Target, a TatD DNase family protein from Oceanospirillaceae: MAGLQIIDSHCHLDFPVFDAIRQQVVQSAQSAGVRHIVIPAVTYQGFQRVIDTASLYPHVSFALGLHPCFMQEHQLSDLERLAEYIESQPVCAVGEIGLDFYLDGYDSVAQISLLKAQLKIAKEYQLPVLLHVRKAHDIMLKTLREISFEQGGIVHAFSGSAAQAARYIQMGFKLGFGGVVTYPRANKIRHLAKTLPLDSIVLETDSPDMPLYGRQGEPNQPVFVVDVLKEVAGLRPETIEAIAAITTANATRLLKLDGA

Starting nanobody: QVQLQESGGGLVQAGGSLRVSCAASGRSDGLLLNAWFRQAPGKEREFLAAMLSLIEIQYGDSVRGRFTISRDYAKNSVDLQLDGLRPEDTAVYYCAAGDEDAEVQDPDEYDYWGQGTQVTVSS

In silico complex, binder last:
């Protein structure tokens, strides 16, 4: 894969599992052609750690947001803090935000309220969003429409239908594909990766989570976005070089990444 | 060709704890949804827990708050920590794997099953 340039558009590089090995993880990714990594935050308490982690390495950008899977850790004042950080820091997106109706005992009203507040912040500051959506695509699409959200973003680890994908694309969203695409029985996700417009696709790992097929015994890492690229290329008629270039351009243009 | 193997069962007194582990071996197609069920004699398989990702987890009503599903990278396993055990928790514990779109609590939606590990809770 000499000369390929790829972006991991969704990587929790700041998570503690990486503390002892983070420099090696970043160096391995860079050596393999991963030219940019995007870190989304999950809680206010983690914002400074995300910023500090990104500052240690070239070509690492970050998003700030309040994740729907961490509702018990969020306070109303965290929204004010988010806005303050956006004003003072080079945030590339508001994220990770969204809806997760897979969670045990989820509170859909609370999640939707938090999502709406963060979409309004993103709209005010003209930032794209990084979306987590599980079992809630129709409600996410409805919410985006009600807010008249025009800033676009990434639906990370896309798991919706082709019809839902088309609606996101019409609203200026890119669709994220990661390690799930490498699983032979992931027929729905593989079909979407094969058939969706290439200019709507971005690549990711969601590290340390979502290990690739054959790597379930180890934490995922951004270097493995190269294997995601290889799998997508095996499903599509475009060359691996074209897929790498177009998916990289998709993320770079959307998130306004420097040096990407 | 996924082969799932449970371990860690045994005899424990009421109020005690056990950890059961589910290791995958062979050429795993890596089905994303991992779950634990149990079956007491003469009863249907009962859903205990499922893990779609490190954070997207479901629990059965009877075990919520007492059992914890997690991934152990060192053992390459999906584990179920059984706390606050009661005699009615006595059963064969099975791990299973299925598609991410499976109806999580329906055992018929899982493609792969282990052979089971016996957990016996004495009074």
């Amino acid at each position: 894969m000499a000369g390929l340039q790829i972006i991991d558009s969704h990587c929790h590089l700041d998570f503690p599992v990486f503390d002892a090995i983070r420099q090696q993880v970043v160096q391995s990714a860079q050596s393999a052609g991963v030219r940019h990594i995007v870190i989304p935050a999950v809680t206010y308490q983690g914002f400074q750690r995300v910023i500090d982690t990104a500052s240690l390495y070239p070509h690492v950008s970050f998003a700030l947001g309040l994740h729907p899977c961490f509702m018990q850790e969020h306070q109303l004042s965290d929204l004010e803090r988010l806005a303050e950080y956006i004003e003072s820091q080079p945030v590339c997106a508001v994220g990770e935000i969204g809806l997760d109706f897979y969670l045990d005992g989820y509170d859909s009203v609370a999640q939707i309220s938090l999502l709406k507040a963060q979409l309004k912040i993103a709209k005010e500051y003209q930032l794209p969003v990084l979306l987590h959506v599980r079992k809630a695509h129709d409600i996410m699409l409805k919410t985006l429409r009600e807010i008249s959200f025009e800033q676009g973003g990434i639906v990370h680890a896309f798991s919706g239908s082709a019809a839902q994908a088309a609606r996101y694309i019409q609203m200026g969203f890119k669709l994220g594909f990661g390690g799930v695409v490498t699983y032979p029985r992931a027929n729905k996700i593989r079909h979407l990766a094969k058939t969706l417009p290439l200019d709507s696709i971005v690549l990711e790992t969601d590290s340390p989570d979502m290990p690739l097929y054959g790597r379930q015994g180890e934490p995922n890492q951004p270097v493995f976005v190269v294997d995601v690229l290889k799998e997508v290329a095996g499903l599509r008629p475009e060359t691996i070089e074209a897929i790498a270039a177009i998916t990289t351009a998709n993320a770079t243009r959307l998130l306004k990444l420097d040096g990407a | 060709q996924v082969q799932l193997q449970e371990s860690g069962g045994g005899l424990v007194q009421a109020g005690g704890s056990l950890r059961v582990s589910c290791a995958a071996s062979g050429r795993s197609d890596g089905l994303l949804l991992n779950a634990w069920f149990r079956q007491a004699p003469g009863k249907e398989r009962e859903f205990l827990a499922a893990m779609l990702s490190l954070i997207e987890i479901q629990y059965g009503d009877s075990v919520r708050g007492r059992f914890t599903i997690s991934r152990d990278y060192a053992k390459n396993s999906v584990d179920l920590q059984l706390d606050g055990l009661r005699p009615e928790d006595t059963a064969v514990y099975y791990c299973a794997a299925g598609d991410e779109d499976a109806e999580v609590q329906d055992p018929d939606e899982y493609d792969y099953w282990g052979q089971g590990t016996q957990v016996t809770v004495s009074s």

The site is mostly loops, where charged target residues (Asp100, Arg134, Arg185, Asp209) mix with hydrophobic ones (Tyr102, Val180, Tyr183, Met210). All three binder CDRs reach it, along with some framework. Numbering is sequential along each chain, not an antibody scheme.

The structures and binding effects here are all computed, with nothing measured at the bench. Each variant is compared with the template, meaning the best design so far.

In CDR1, p.Asp29Phe is predicted to diminish binding sharply. The binder's Asp29 lies against target Arg185, and with Phe there is no reliable bound structure. A bulky, uncharged ring is probably a poor substitute for an acid beside that arginine.

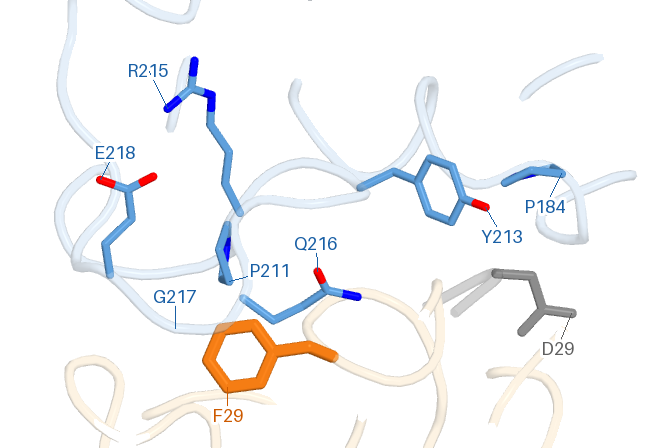
The p.Asp29Phe variant overlaid on the earlier pose near target Pro184, Tyr213 and Gln216, with the old side chain gray, the new one orange and target residues blue. In every panel, a dashed line is a polar contact in that particular model; the text counts only contacts that most of the models share.

The pair p.Ser53Tyr + p.Asp101Asn is also predicted to diminish binding greatly. In the template, CDR2 Ser53 grazes target Asp209 and Met210, while CDR3 Asp101 grazes target Lys188. The variant cannot be placed with confidence. Crowding by Tyr or loss of a charge near the lysine could be responsible.

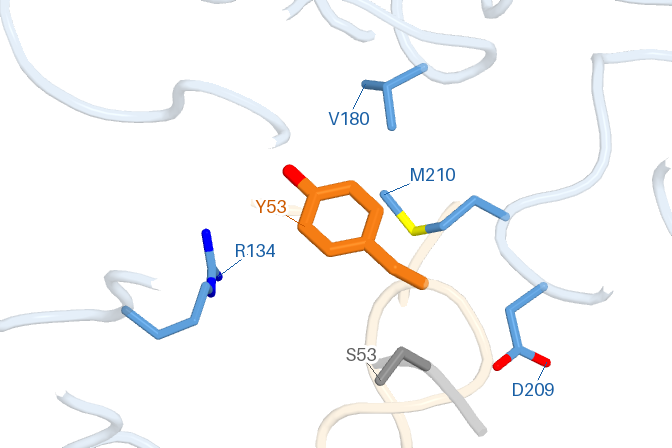
The p.Ser53Tyr change with target Arg134, Val180, Asp209 and Met210.

With p.Leu32Gln, predicted binding is essentially unchanged. This CDR1 leucine rests on target Val180 and Tyr183, whereas Gln only brushes Val180 and Met210. New contacts may compensate: binder Ser28 makes a backbone hydrogen bond to target Gln216, and binder Leu54 meets target Pro208. The template keeps Leu32.

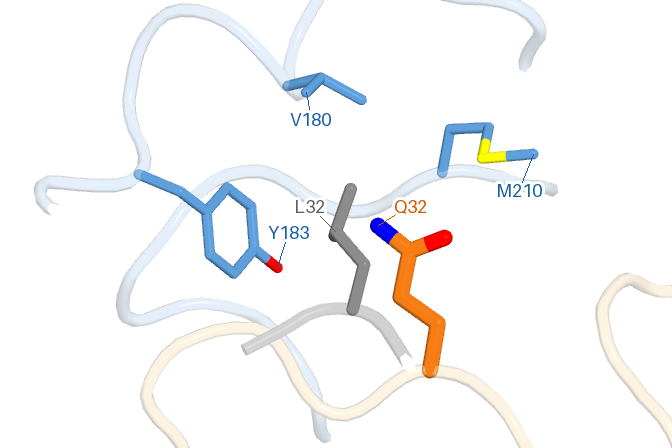
The p.Leu32Gln change with target Val180, Tyr183 and Met210.

Combining p.Leu54Lys + p.Val104Trp is predicted to diminish binding severely. CDR2 Leu54 sits against target Asp209 and hydrogen-bonds to it through the backbone, while CDR3 Val104 leans on target Tyr102. Lys might seem a natural partner for the aspartate, but no dependable complex emerges, and either change could be at fault.

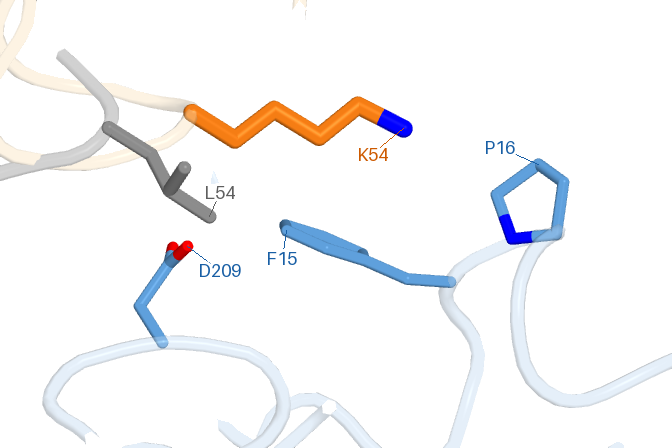
The p.Leu54Lys change with target Phe15, Pro16 and Asp209.

In CDR3, p.Gln105Ser is predicted to boost binding greatly. Gln has no consistent partner, but the shorter Ser hydrogen-bonds to target Asp104. The nanobody also repositions: its Ser28 backbone bonds to target Gln216, and its Leu31 reaches target Met210 and Pro211. Binder Leu52 and Glu56 lose contact with target Tyr102. The benefit may owe as much to the new seating as to the serine's own bond. This variant becomes the template.

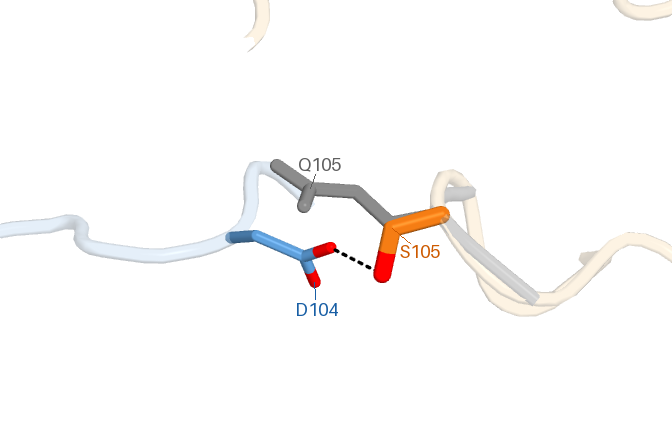
The p.Gln105Ser change beside target Asp104, with the old binder overlaid on the new pose.

Predicted binding holds about level with p.Leu31Pro. CDR1 Leu31 covers target Tyr183, Met210 and Pro211. Pro keeps Tyr183 and trades the others for Val180, while binder Leu52 gains target Arg134. A compact nonpolar residue apparently serves about equally well, and Leu stays in the template.

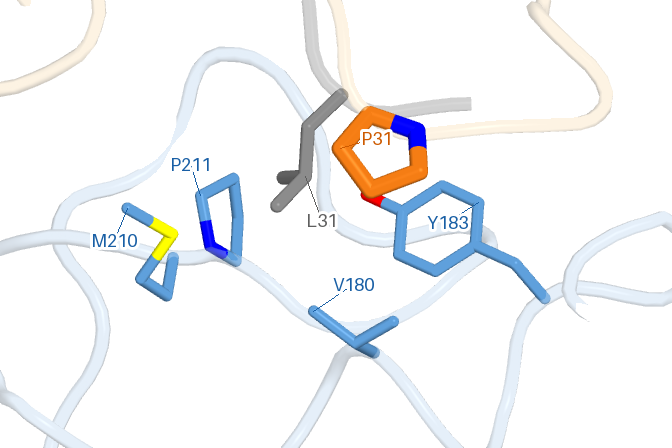
The p.Leu31Pro change with target Val180, Tyr183, Met210 and Pro211.

Removing a CDR2 side chain with p.Leu54Gly is predicted to diminish binding drastically. Leu54 now nestles against target Phe15 and Asp209, and the Gly variant has no trustworthy placement. Gly could in principle keep the backbone bond to Asp209, so the likely losses are hydrophobic contact and a well-defined loop shape.

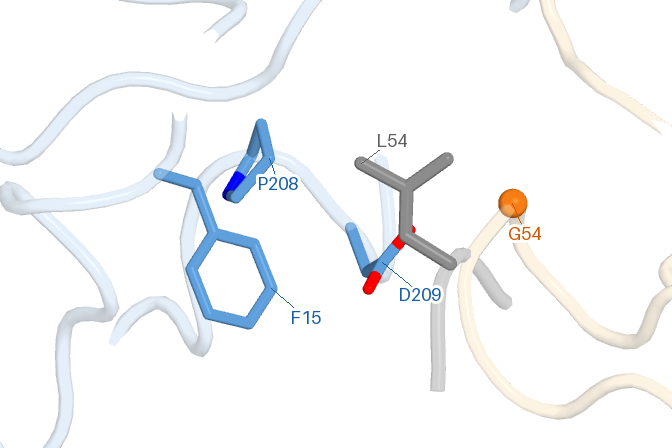
The p.Leu54Gly variant overlaid on the earlier pose, with target Phe15, Pro208 and Asp209.

Next door, p.Ser53Arg is predicted to diminish binding heavily. Ser fits against target Asp209. Arg touches Asp209 and Met210, but brings its positive charge close to target Arg134. Binder Leu54 also leaves target Phe15, and binder Ile55 leaves target His12, suggesting that bulk disturbs the loop on top of any repulsion.

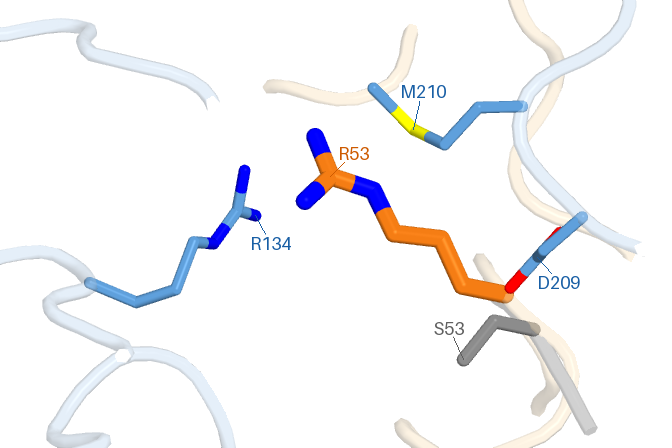
The p.Ser53Arg change with target Arg134, Asp209 and Met210.

Back in CDR3, p.Ser105Pro is predicted to diminish binding. Pro has no hydroxyl to offer target Asp104 and only skims it, and binder Leu54 loses target Phe15. A salt bridge gained between binder Asp99 and target Arg185 does not make up the difference. The result fits a useful role for the serine's hydrogen bond, though proline also constrains the backbone.

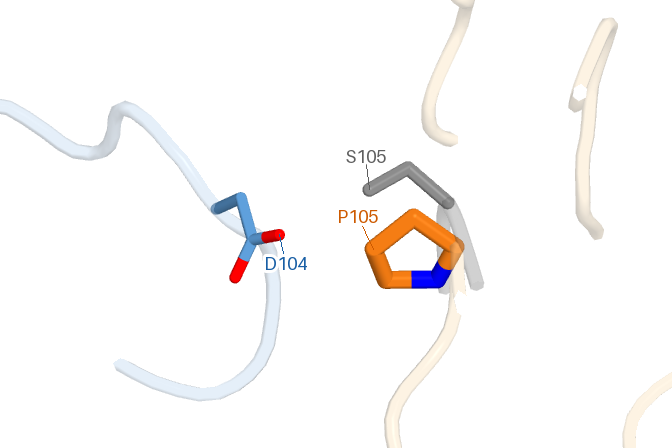
The p.Ser105Pro change beside target Asp104.

The CDR1 change p.Ser28Phe is likewise predicted to diminish binding. Phe lies against target Gln216 in place of the backbone hydrogen bond made with Ser, and binder Leu31 loses target Pro211. The ring may nudge the loop out of position, a cost that a new bond from binder Gln58 to target Asp104 does not offset.

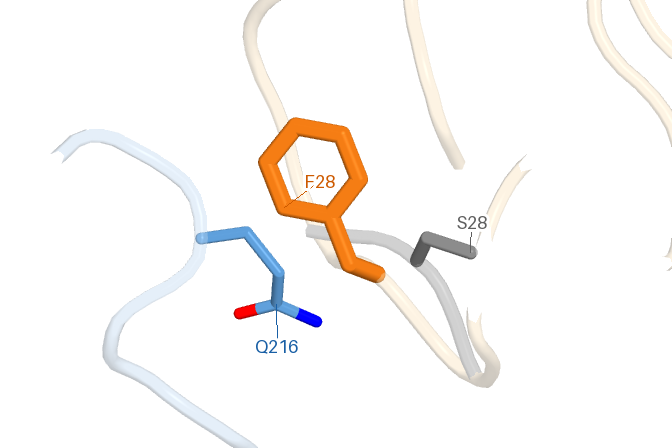
The p.Ser28Phe change beside target Gln216.

Together, p.Ala102Gly + p.Val104Pro are predicted to diminish binding substantially. Binder Ala102 makes a backbone hydrogen bond to target Tyr102, which Gly hardly reaches, although Pro104 keeps the valine's contact with that tyrosine. The nanobody moves, and its CDR1 loses the Ser28 bond to target Gln216 and the Leu31 contacts with target Tyr183 and Met210, picking up others nearby. Both changes alter backbone flexibility, so either could reshape CDR3.

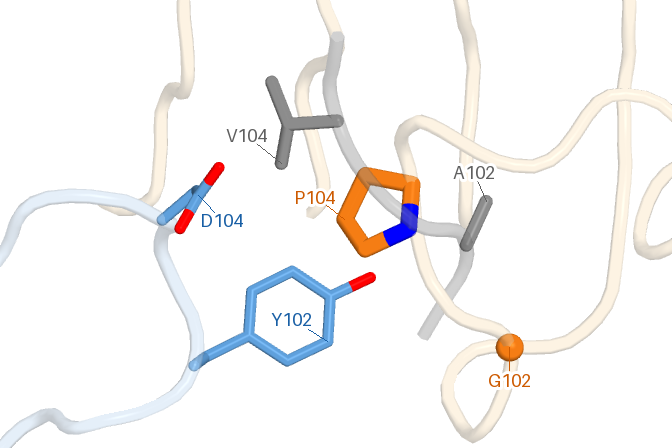
The p.Ala102Gly + p.Val104Pro changes with target Tyr102 and Asp104.

In CDR2, p.Gln58Tyr is predicted to boost binding. Gln touches target Leu103 and Asp104 and bonds to the latter's backbone. Tyr instead hydrogen-bonds to target Asp100 and lies across Asp100, Tyr102 and Leu103. A ring tipped with a hydroxyl plausibly suits this mix of hydrophobic surface and carboxylate. Binder Leu52 also gains target Tyr102 and Arg134, and framework Tyr73 bonds to target Asp209. Tyr58 joins Ser105 in the template.

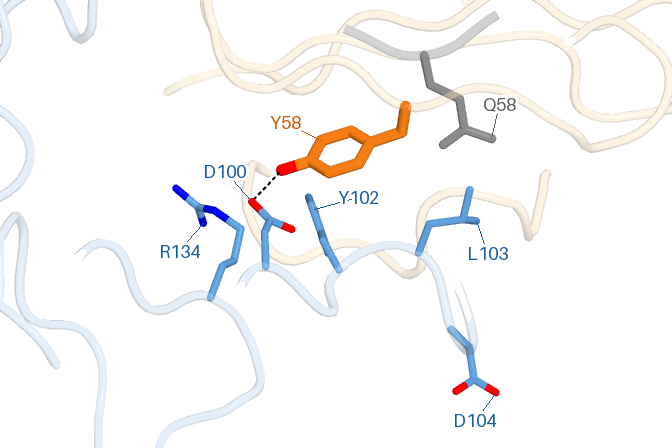
The p.Gln58Tyr change with target Asp100, Tyr102, Leu103, Asp104 and Arg134.

For p.Glu56Ser + p.Asp99Glu, the prediction is greatly diminished binding. CDR2 Glu56 touches target His132 and forms a salt bridge with Arg134, despite sitting near the target acids Asp100 and Asp206. Ser loses that bridge and makes only glancing contacts, whereas CDR3 Glu99 preserves the aspartate's bridge to target Arg185. That makes position 56 the likelier cause, though it is not tested alone. Binder Leu31 also loses target Val180, Tyr183 and Met210.

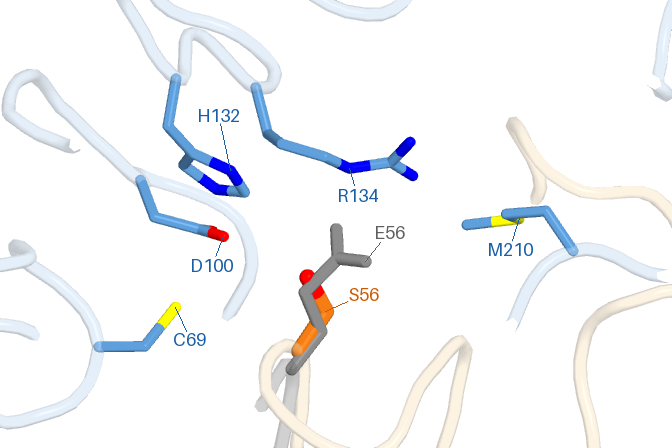
The p.Glu56Ser change with target Cys69, Asp100, His132, Arg134 and Met210.

On its own, p.Ser53Asn is predicted to diminish binding steeply. Ser53 still sits against target Asp209, and with Asn no credible bound structure is found. Asn is neutral and only modestly larger, so charge cannot be the whole story here. Tight space or a particular CDR2 conformation would fit the Tyr, Arg and Asn results alike.

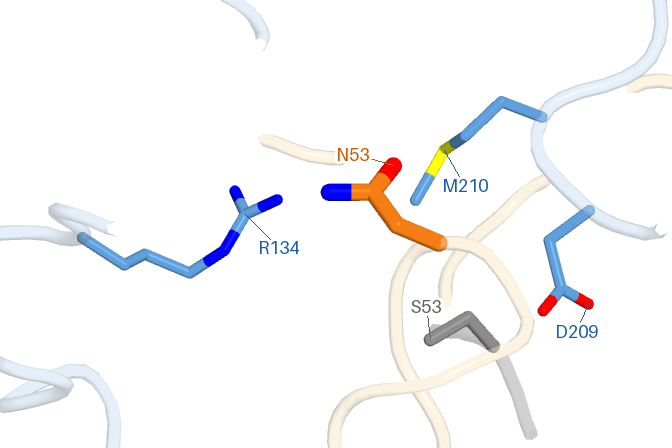
The p.Ser53Asn variant overlaid on the earlier pose, with target Arg134, Asp209 and Met210.

The combination p.Leu31Val + p.Glu100Met is predicted to boost binding. CDR1 Val31 keeps target Tyr183 but gives up Val180, Met210 and Pro211. CDR3 Met100 retains the glutamate's backbone bond to target Tyr102 and adds contact with Val180, while binder Leu52 moves from target Tyr102 and Arg134 to Met210. Binder Asp29 replaces Asp99 as the salt-bridge partner of target Arg185. The hydrophobic patch may be better covered when shared this way, but neither change can be credited alone. Both enter the template.

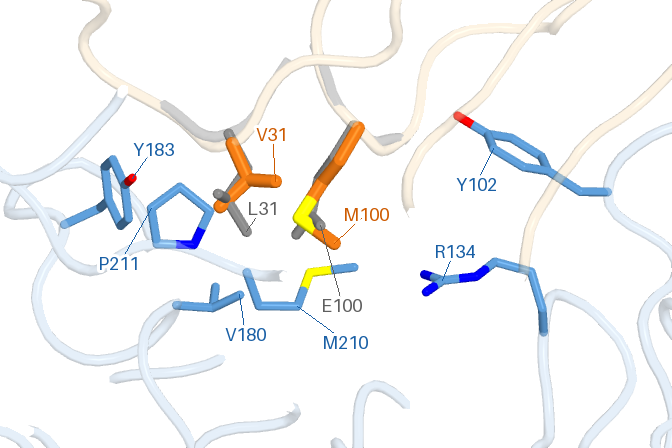
The p.Leu31Val + p.Glu100Met changes with target Tyr102, Val180, Tyr183 and Met210.

With p.Gly30Ser, no real change in binding is predicted. CDR1 Gly30 lightly touches target Tyr183, and Ser adds only a faint contact with Gln216. Binder Leu52 regains target Arg134 while binder Asp29 loses its bridge to target Arg185, so that bridge seems dispensable in this setting. The template keeps Gly30.

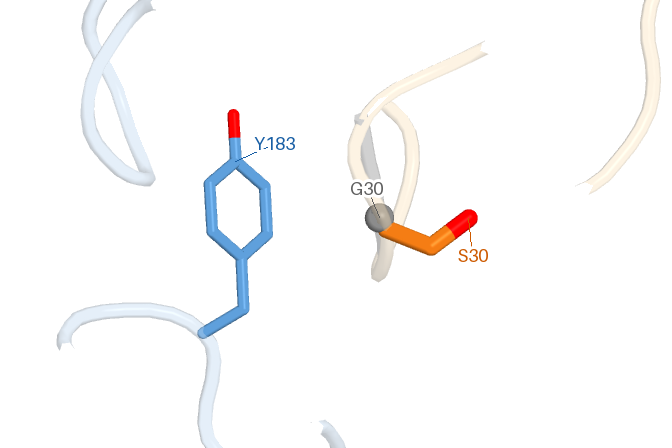
The p.Gly30Ser change beside target Tyr183.

The best design overall carries p.Leu31Val + p.Gln58Tyr + p.Glu100Met + p.Gln105Ser. It has a confidently modelled interface and is predicted to bind far better than the starting nanobody.

Final sequence: QVQLQESGGGLVQAGGSLRVSCAASGRSDGVLLNAWFRQAPGKEREFLAAMLSLIEIYYGDSVRGRFTISRDYAKNSVDLQLDGLRPEDTAVYYCAAGDMDAEVSDPDEYDYWGQGTQVTVSS

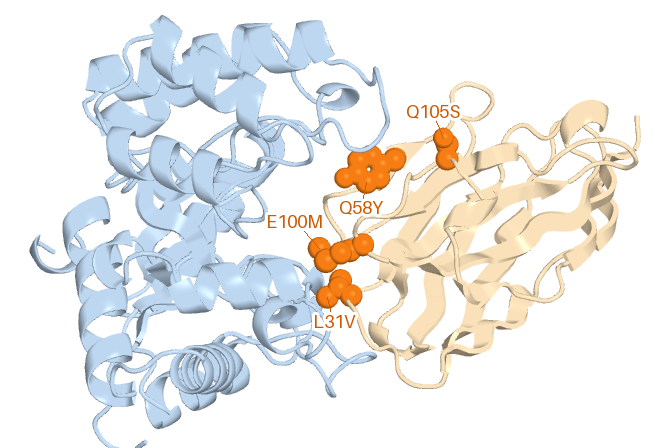
The final complex, with the target pale blue, the binder pale orange and side chains that differ from the start as orange spheres.

The predictions favor a binder anchored by CDR2: a small Ser53 against target Asp209, a hydrophobic Leu54 on target Phe15, and Tyr58 spanning target Asp100, Tyr102 and Leu103. They probably also favor an acidic Glu56 facing target Arg134. Binder Ile55, set among target His12, Phe15 and Phe70, and framework Tyr73 make broad contact, but neither is varied.

In CDR3, they favor backbone hydrogen bonds to target Tyr102 from Met100 and Ala102, with Val104 alongside. Ser is the preferred residue among those tried at 105, although its bond to target Asp104 is not among the final design's main contacts. Around target Val180 and Tyr183, the nonpolar pairing of binder Val31 and Met100 does best, and CDR1 positions 30 to 32 tolerate some substitution.

The things to avoid are aromatic rings at binder positions 28 and 29, larger side chains at 53, Gly at 54, Pro at 105, and Gly102 combined with Pro104.